A binder for this site on an 8-oxo-dGTP diphosphatase from Acholeplasmataceae had to cover exposed aromatic and aliphatic side chains while also accommodating the charged groups and polar backbone around them. The starting point was a helical minibinder of 79 residues. All structures and effects described here came from computation, and none was measured in an experiment.

Target sequence: MMNQKTVLIYIEKDNHYLLIHKRKADMNQNKYMGVGGKIEPNETAFDAAIRETYEETGLTIKPIYKGNIYFHSFEYTEQMILFKATEYSGEIKESDEGELTWVPKDKLRDLPMWEGDYYFLAKIDELKPFEMHLYYEGDKLVRVK

Starting binder sequence: NELEELVEVIEDLVEFFVEEVENAENPEQLYEFMKGMLEDFLDDVDDSEDKEEIKEIAEKVLEEAAELFEKKFEEEEEE

Modelled complex:
């Protein structure tokens, strides 16, 4: 049974991704990742992607659906609906969610990130939407399907 | 083959949007997002030998999706 549905957005410009450095004391602390969050009741994934991006970055995006990423951690399961955005408007404004950083695509491995993120980022530029399952034990990625 | 792979992209995109309509407060806006993505996809494959056939398939799928979205909207108006 799916426990949580979220959106995850990677904004791309000039071979950089806009990443957020998470500061909250939760499982994402000190990690770099795309922006995103929980889908609210009666909200589409597209609406959530636009809302979360605006809340966390100040930018208004045109989301491009890329697929579904399923996080599995013991009994917890999360469906992350993955989006990319190459068109956006507005000015970046920092939020309480974390610090925003433009990171060159070839420097991602220099940052503390969930190991599974490298797997779906390797496929994010494919035309076909994809499905991927990431199985974790704590911070350790133990299986990819 | 290449044609089959491109058709699968169209089918996957539409399937996602059909599932999204369940929670849409504005089905017309959702349809416009789907249409835009299909148009962008068609631009990306414009140099394909199968481009005319892919375009015809996309147009047919858009027409079918429009009918589904219209049915969803009509059901919400009835008591």

In the starting model, binder helix 1 ran from target K128 and P129, past F46, to the loop around T44. Helix 2 lay against target F46, I64 and L127. Every mutation below was made in the binder, and each design was compared with the baseline, the best design up to that point.

The first design combined G36Y in helix 2 with K71A in helix 3, neither of which replaced a residue in steady contact with the target. It came out ahead in the prediction and became the baseline. Y36 lay against target K62, I64 and E87 and hydrogen-bonded to E87, while A71 stayed out of contact. The ring probably filled space that glycine had left empty, although neither mutation was tested alone.

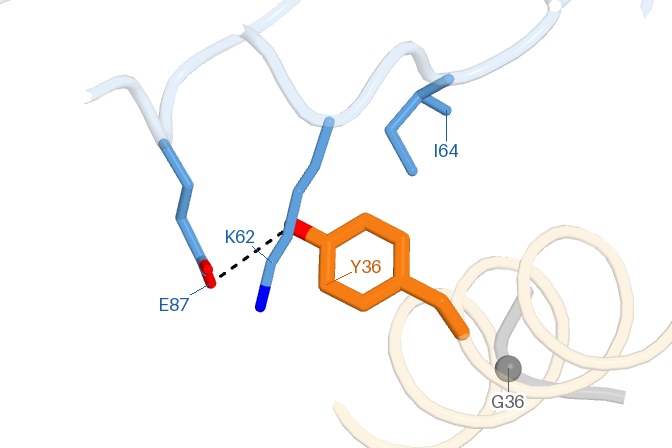
G36Y near target K62, I64 and E87, with the old side chain in gray, the new one in orange and target residues in blue. Dashes in these pictures mark polar contacts in a single prediction; the text follows the consensus of the predictions, so the two can differ.

L30F and F41Y enlarged two helix 2 residues: L30 rested on target F46, and F41 grazed target L127. Predicted affinity decreased sharply. The binder could not be placed reliably, so crowding near F46 or an ill-suited hydroxyl near L127 remained only guesses.

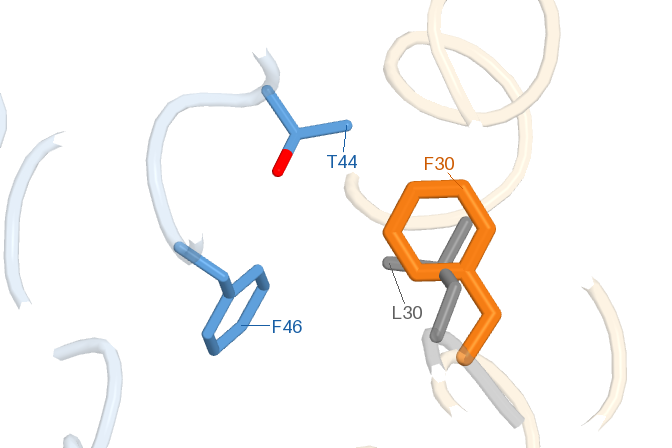
L30F beside target T44 and F46.

E8D shortened a helix 1 side chain that formed a salt bridge with target K128. The rank was essentially unchanged, and the baseline stayed. D8 only brushed K128, which suggested that this bridge mattered little, perhaps because binder D12 also paired with that lysine.

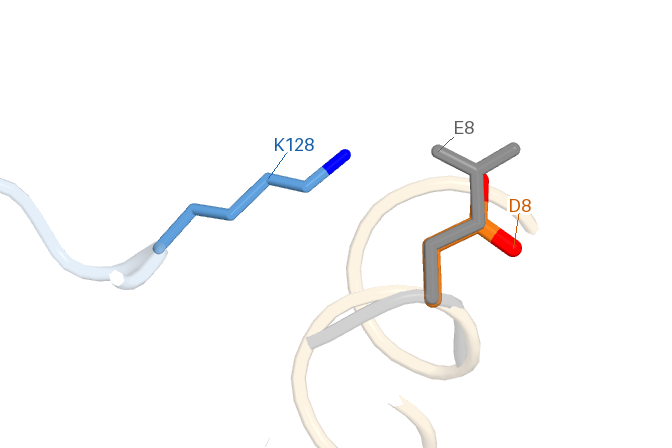
E8D beside target K128.

E20L replaced a helix 1 glutamate that touched target T44, A45 and F46 and hydrogen-bonded to the A45 backbone. The design ranked far lower and yielded no trustworthy binding position. Backbone NH groups at the start of a helix, as here on the target, suit a carboxylate, and leucine probably left them without a partner.

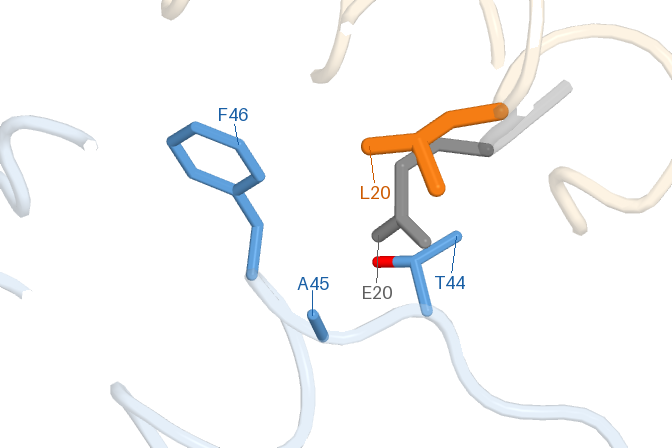
E20L beside target T44, A45 and F46.

D12P put proline into helix 1, where aspartate formed a salt bridge with target K128 and touched P129. This design came out behind in the prediction. P12 still met P129, but both its own bridge and that of binder E8 were gone. The lost charge pairing and proline's tendency to distort helices could each have contributed.

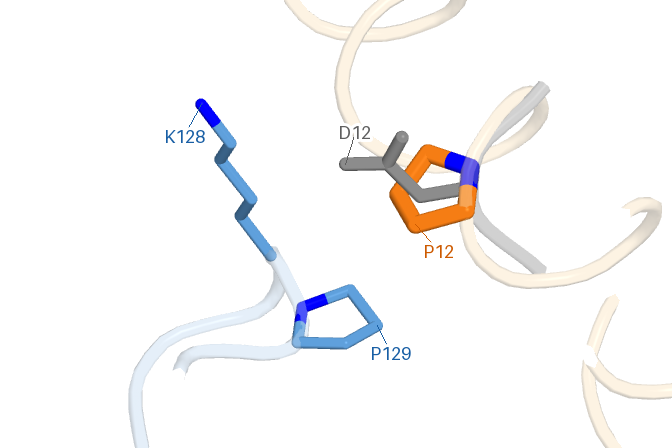
D12P beside target K128 and P129.

M37N exchanged a helix 2 methionine, which lay across target I64 and Y65, for a short amide. Predicted affinity increased, and the design became the baseline. N37 kept the I64 contact and hydrogen-bonded to the backbone of target P63 and Y65. An amide can both donate and accept, so it probably satisfied a strand edge that methionine had merely covered.

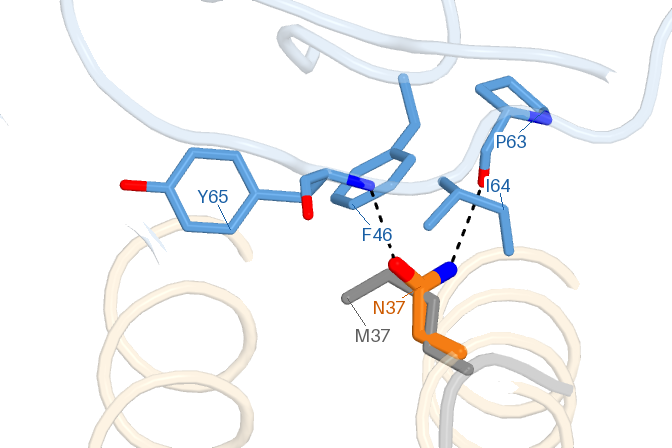
M37N beside target F46, P63, I64 and Y65.

F33L removed a helix 2 ring that touched target F46, I50 and P63. The prediction came out about level, and the mutation was not kept at this point. L33 contacted target F46 and K62, and binder D12 lost its salt bridge. A smaller hydrophobic side chain apparently sufficed here.

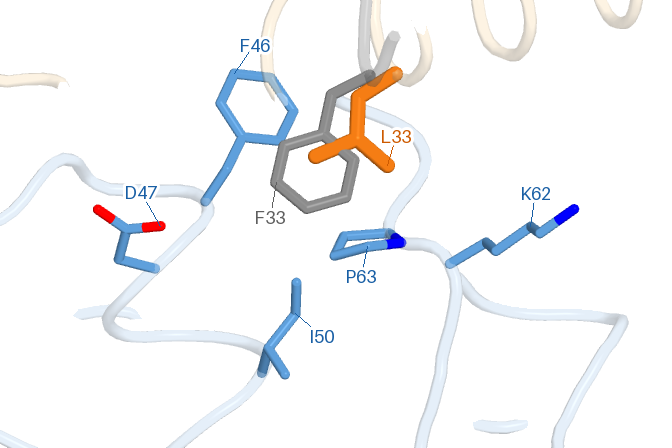
F33L beside target F46, D47, I50, K62 and P63.

V9I, D12N and E20N were made together in helix 1. V9 sat against target L127 and K128, D12 paired with K128 and touched P129, and E20 bonded to the A45 backbone. The design fell far behind in the prediction. I9 kept the valine's contacts, but N12 hardly reached K128, and N20 touched T44 and F46 without the backbone bond. Neutralizing the acids was the likelier cause, though their effects could not be separated.

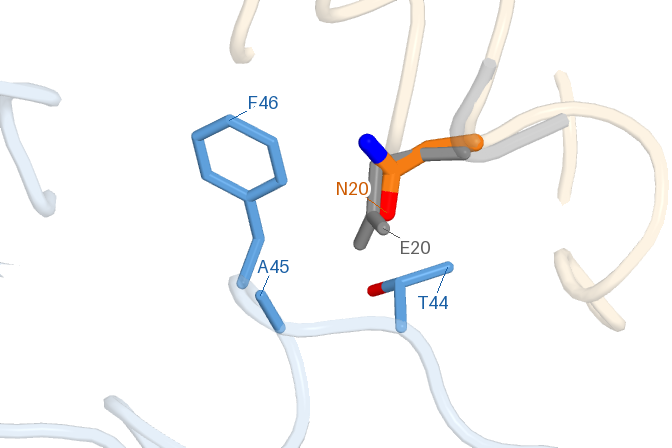
E20N beside target T44, A45 and F46.

A24G changed a loop residue that skimmed target T44, while Y36E replaced the tyrosine lying on target K62, I64 and E87. The pair ranked lower. G24 made only faint contacts, and E36 retained just K62. Losing the ring's coverage and its hydrogen bond to E87 plausibly explained the drop, though glycine may also have loosened the loop.

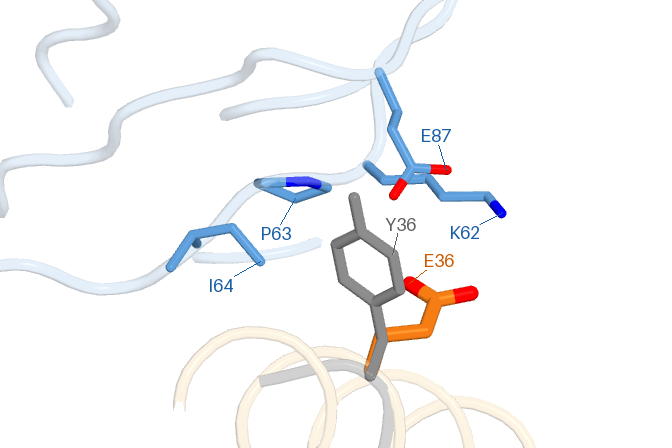
Y36E beside target K62, P63, I64 and E87.

L13V shortened a helix 1 residue touching target P129, and A24N altered the loop alanine near target T44. Predicted affinity decreased greatly. V13 still touched P129, N24 had no steady partner, and binder E20 lost some contact with target A45. These modest changes did not explain so large a drop.

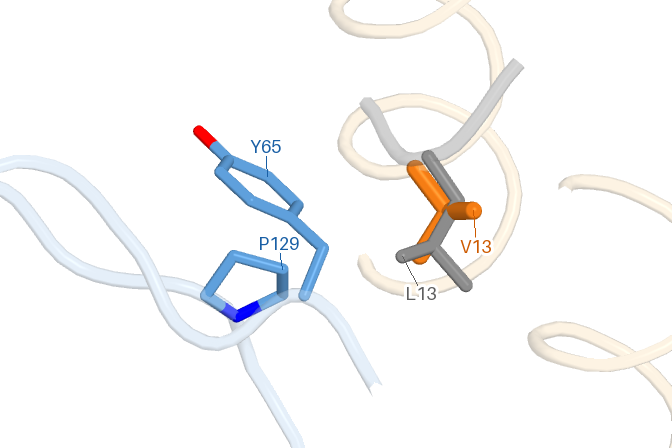
L13V beside target Y65 and P129.

F16Y, N23H and N37L formed the next design. In helix 1, F16 nestled among target F46, Y65 and I81, and N23 touched N42 and T44; in helix 2, N37 bonded to the target backbone. It ranked far lower, with no dependable model of the complex. Leucine could not have made the bonds of N37, and a hydroxyl may have suited the hydrophobic patch poorly, but no single cause was isolated.

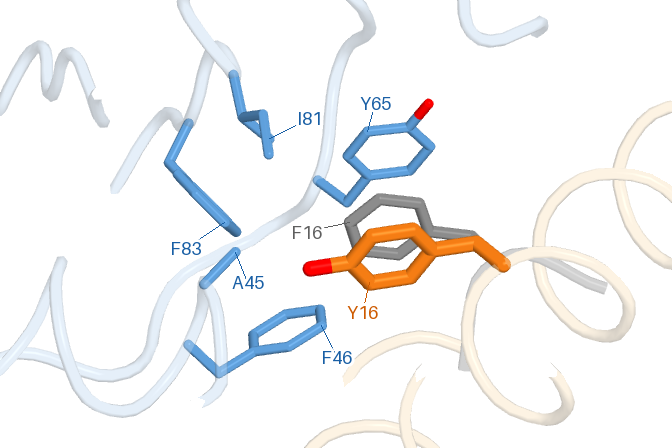
F16Y, laid onto the earlier design's pose, beside target A45, F46, Y65, I81 and F83.

V9E added charge where valine met target L127 and K128, and E20A truncated the glutamate bonded to the target A45 backbone. The result was a large decrease in predicted affinity. E9 touched only K128, A20 scarcely reached T44, and binder E8 and D12 lost their salt bridges. Both ends of helix 1 appeared to have lost their hold.

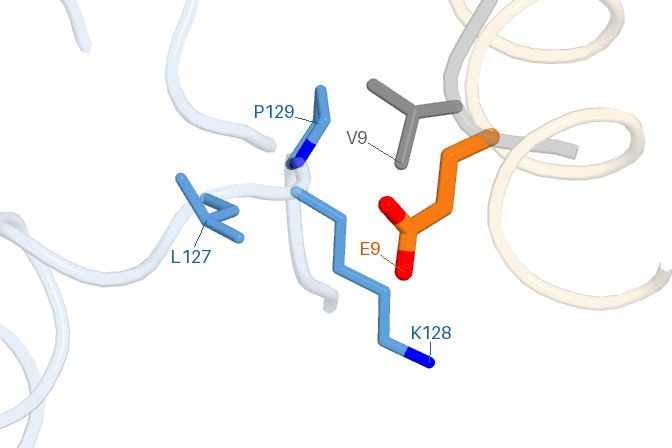
V9E beside target L127, K128 and P129.

F16L, N23P and V45I changed the ring among target F46, Y65 and I81, the asparagine by target N42 and T44, and a helix 2 valine on target L127. This combination came out far behind in the prediction. Its placement was too uncertain to read contacts from, though a smaller residue at 16 and a proline in helix 1 were both plausible liabilities.

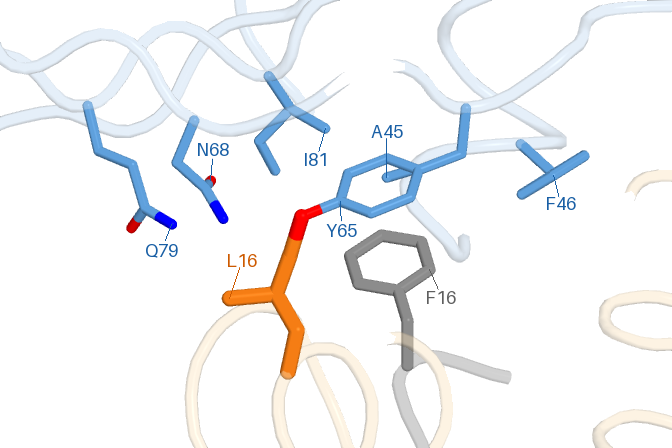
F16L beside target A45, F46, Y65, N68, Q79 and I81.

F17W, F33L and D44R were combined. F17 in helix 1 touched target F46, F33 met F46, I50 and P63, and D44 in helix 2 lay against target L127. The design ranked higher and became the baseline. W17 and L33 kept their predecessors' partners, and binder F16 additionally reached target A45 and F83. R44 stayed on L127 and hydrogen-bonded to the backbone of target D125 and E126, despite the like charge of K66 nearby. Since F33L alone had been neutral, the gain probably came from the larger ring, arginine's reach to backbone carbonyls, or both.

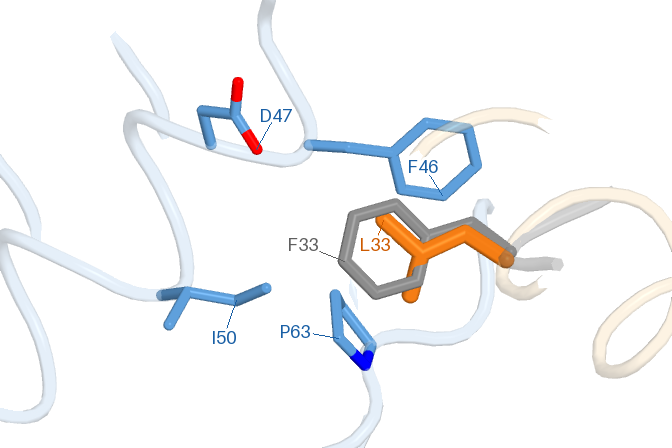
F33L beside target F46, D47, I50 and P63.

E20D shortened the glutamate, which now touched target T44, A45 and F46 and bonded to the backbone of the latter two. Predicted affinity decreased. D20 preserved the hydrogen bonds but lost its other contact with F46. Charge alone therefore seemed insufficient, and glutamate's extra carbon probably gave a better fit.

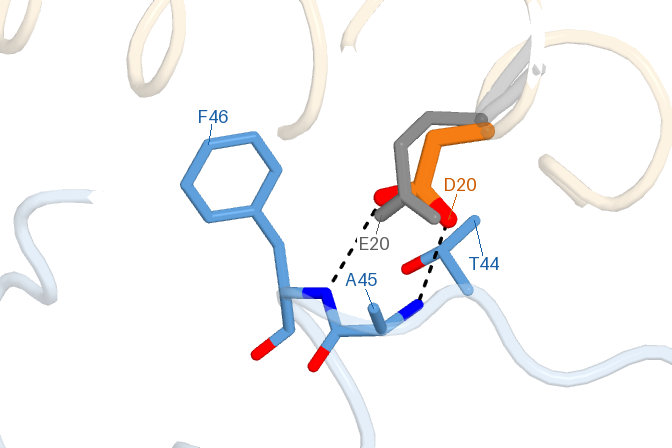
E20D beside target T44, A45 and F46.

F16L, L30A and D40N altered the ring lying among target A45, F46, Y65, I81 and F83, the leucine on target F46, and a helix 2 aspartate on target I64. The design ranked much lower. L16 reached only F46 and Y65, A30 lost steady contact, and N40 stayed on I64; binder D12 also lost its salt bridge. Thinner hydrophobic coverage around F46 was the likeliest reason.

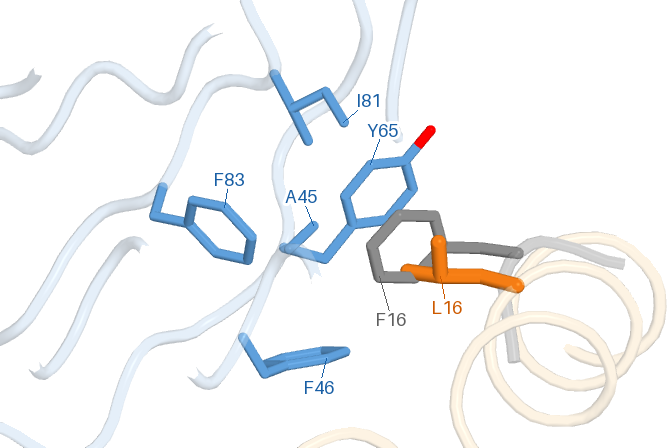
F16L beside target A45, F46, Y65, I81 and F83.

N23I and D40Y replaced the asparagine against target N42 and T44 and the aspartate against target I64. Predicted affinity held roughly steady, so the baseline stood. I23 added target E43, and Y40 kept I64 while hydrogen-bonding to target K84. Binder E8 lost its salt bridge and L33 its contact with target I50, which may have offset any gain.

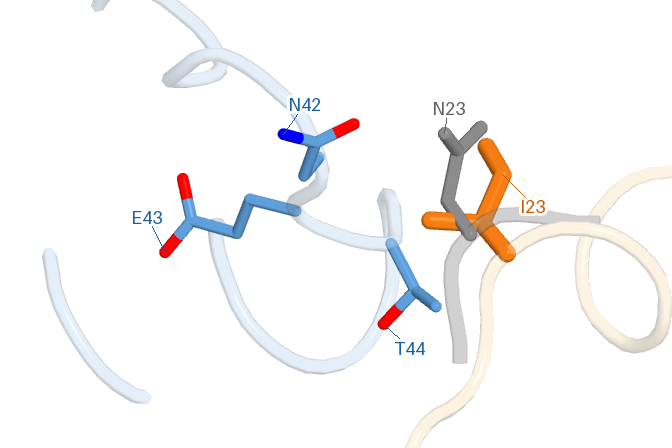
N23I beside target N42, E43 and T44.

N23I, again replacing the asparagine by target N42 and T44, was also paired with E4D, at a helix 1 position with no steady target contact. The design ranked about the same and was not adopted. I23 again added target E43, and D4 stayed clear of the target. Position 23 seemed to tolerate isoleucine without benefiting from it.

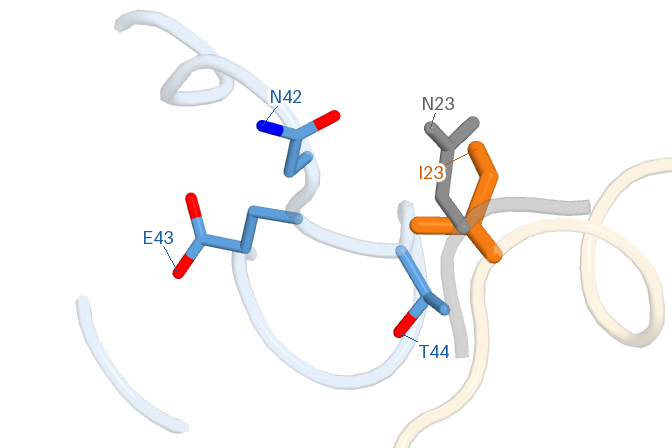
N23I beside target N42, E43 and T44.

The best design overall carried F17W, F33L, G36Y, M37N, D44R and K71A. It ranked far higher than the starting binder, and its interface was modelled with confidence.

Final binder sequence: NELEELVEVIEDLVEFWVEEVENAENPEQLYELMKYNLEDFLDRVDDSEDKEEIKEIAEKVLEEAAELFEAKFEEEEEE

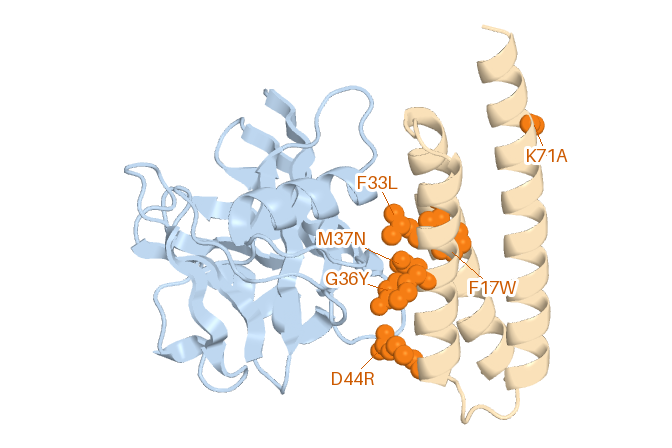
The whole final complex, with the target in pale blue, the binder in pale orange and the side chains that differ from the start as orange spheres.

The predictions favored a hydrophobic center around target F46, with phenylalanine at binder position 16, an aromatic ring at 17, leucine at 30, and leucine or phenylalanine at 33. Around it, they favored side chains matched to exposed target backbone: glutamate at 20 for A45 and F46, and asparagine at 37 for P63 and Y65. Arginine at 44, reaching target D125 and E126, and tyrosine at 36, covering target K62, I64 and E87, each belonged to an improved design, though neither was isolated. Near target L127 to P129, the best design retained hydrophobic residues at 9, 13, 41 and 45 and aspartate at 12. Positions 4, 8, 23 and 40 appeared more forgiving.

The clearest things to avoid were replacing E20, even with aspartate, and putting proline at 12. Designs that changed F16, L30 or L13, or removed Y36, also ranked lower, although each carried other mutations that could have shared the blame.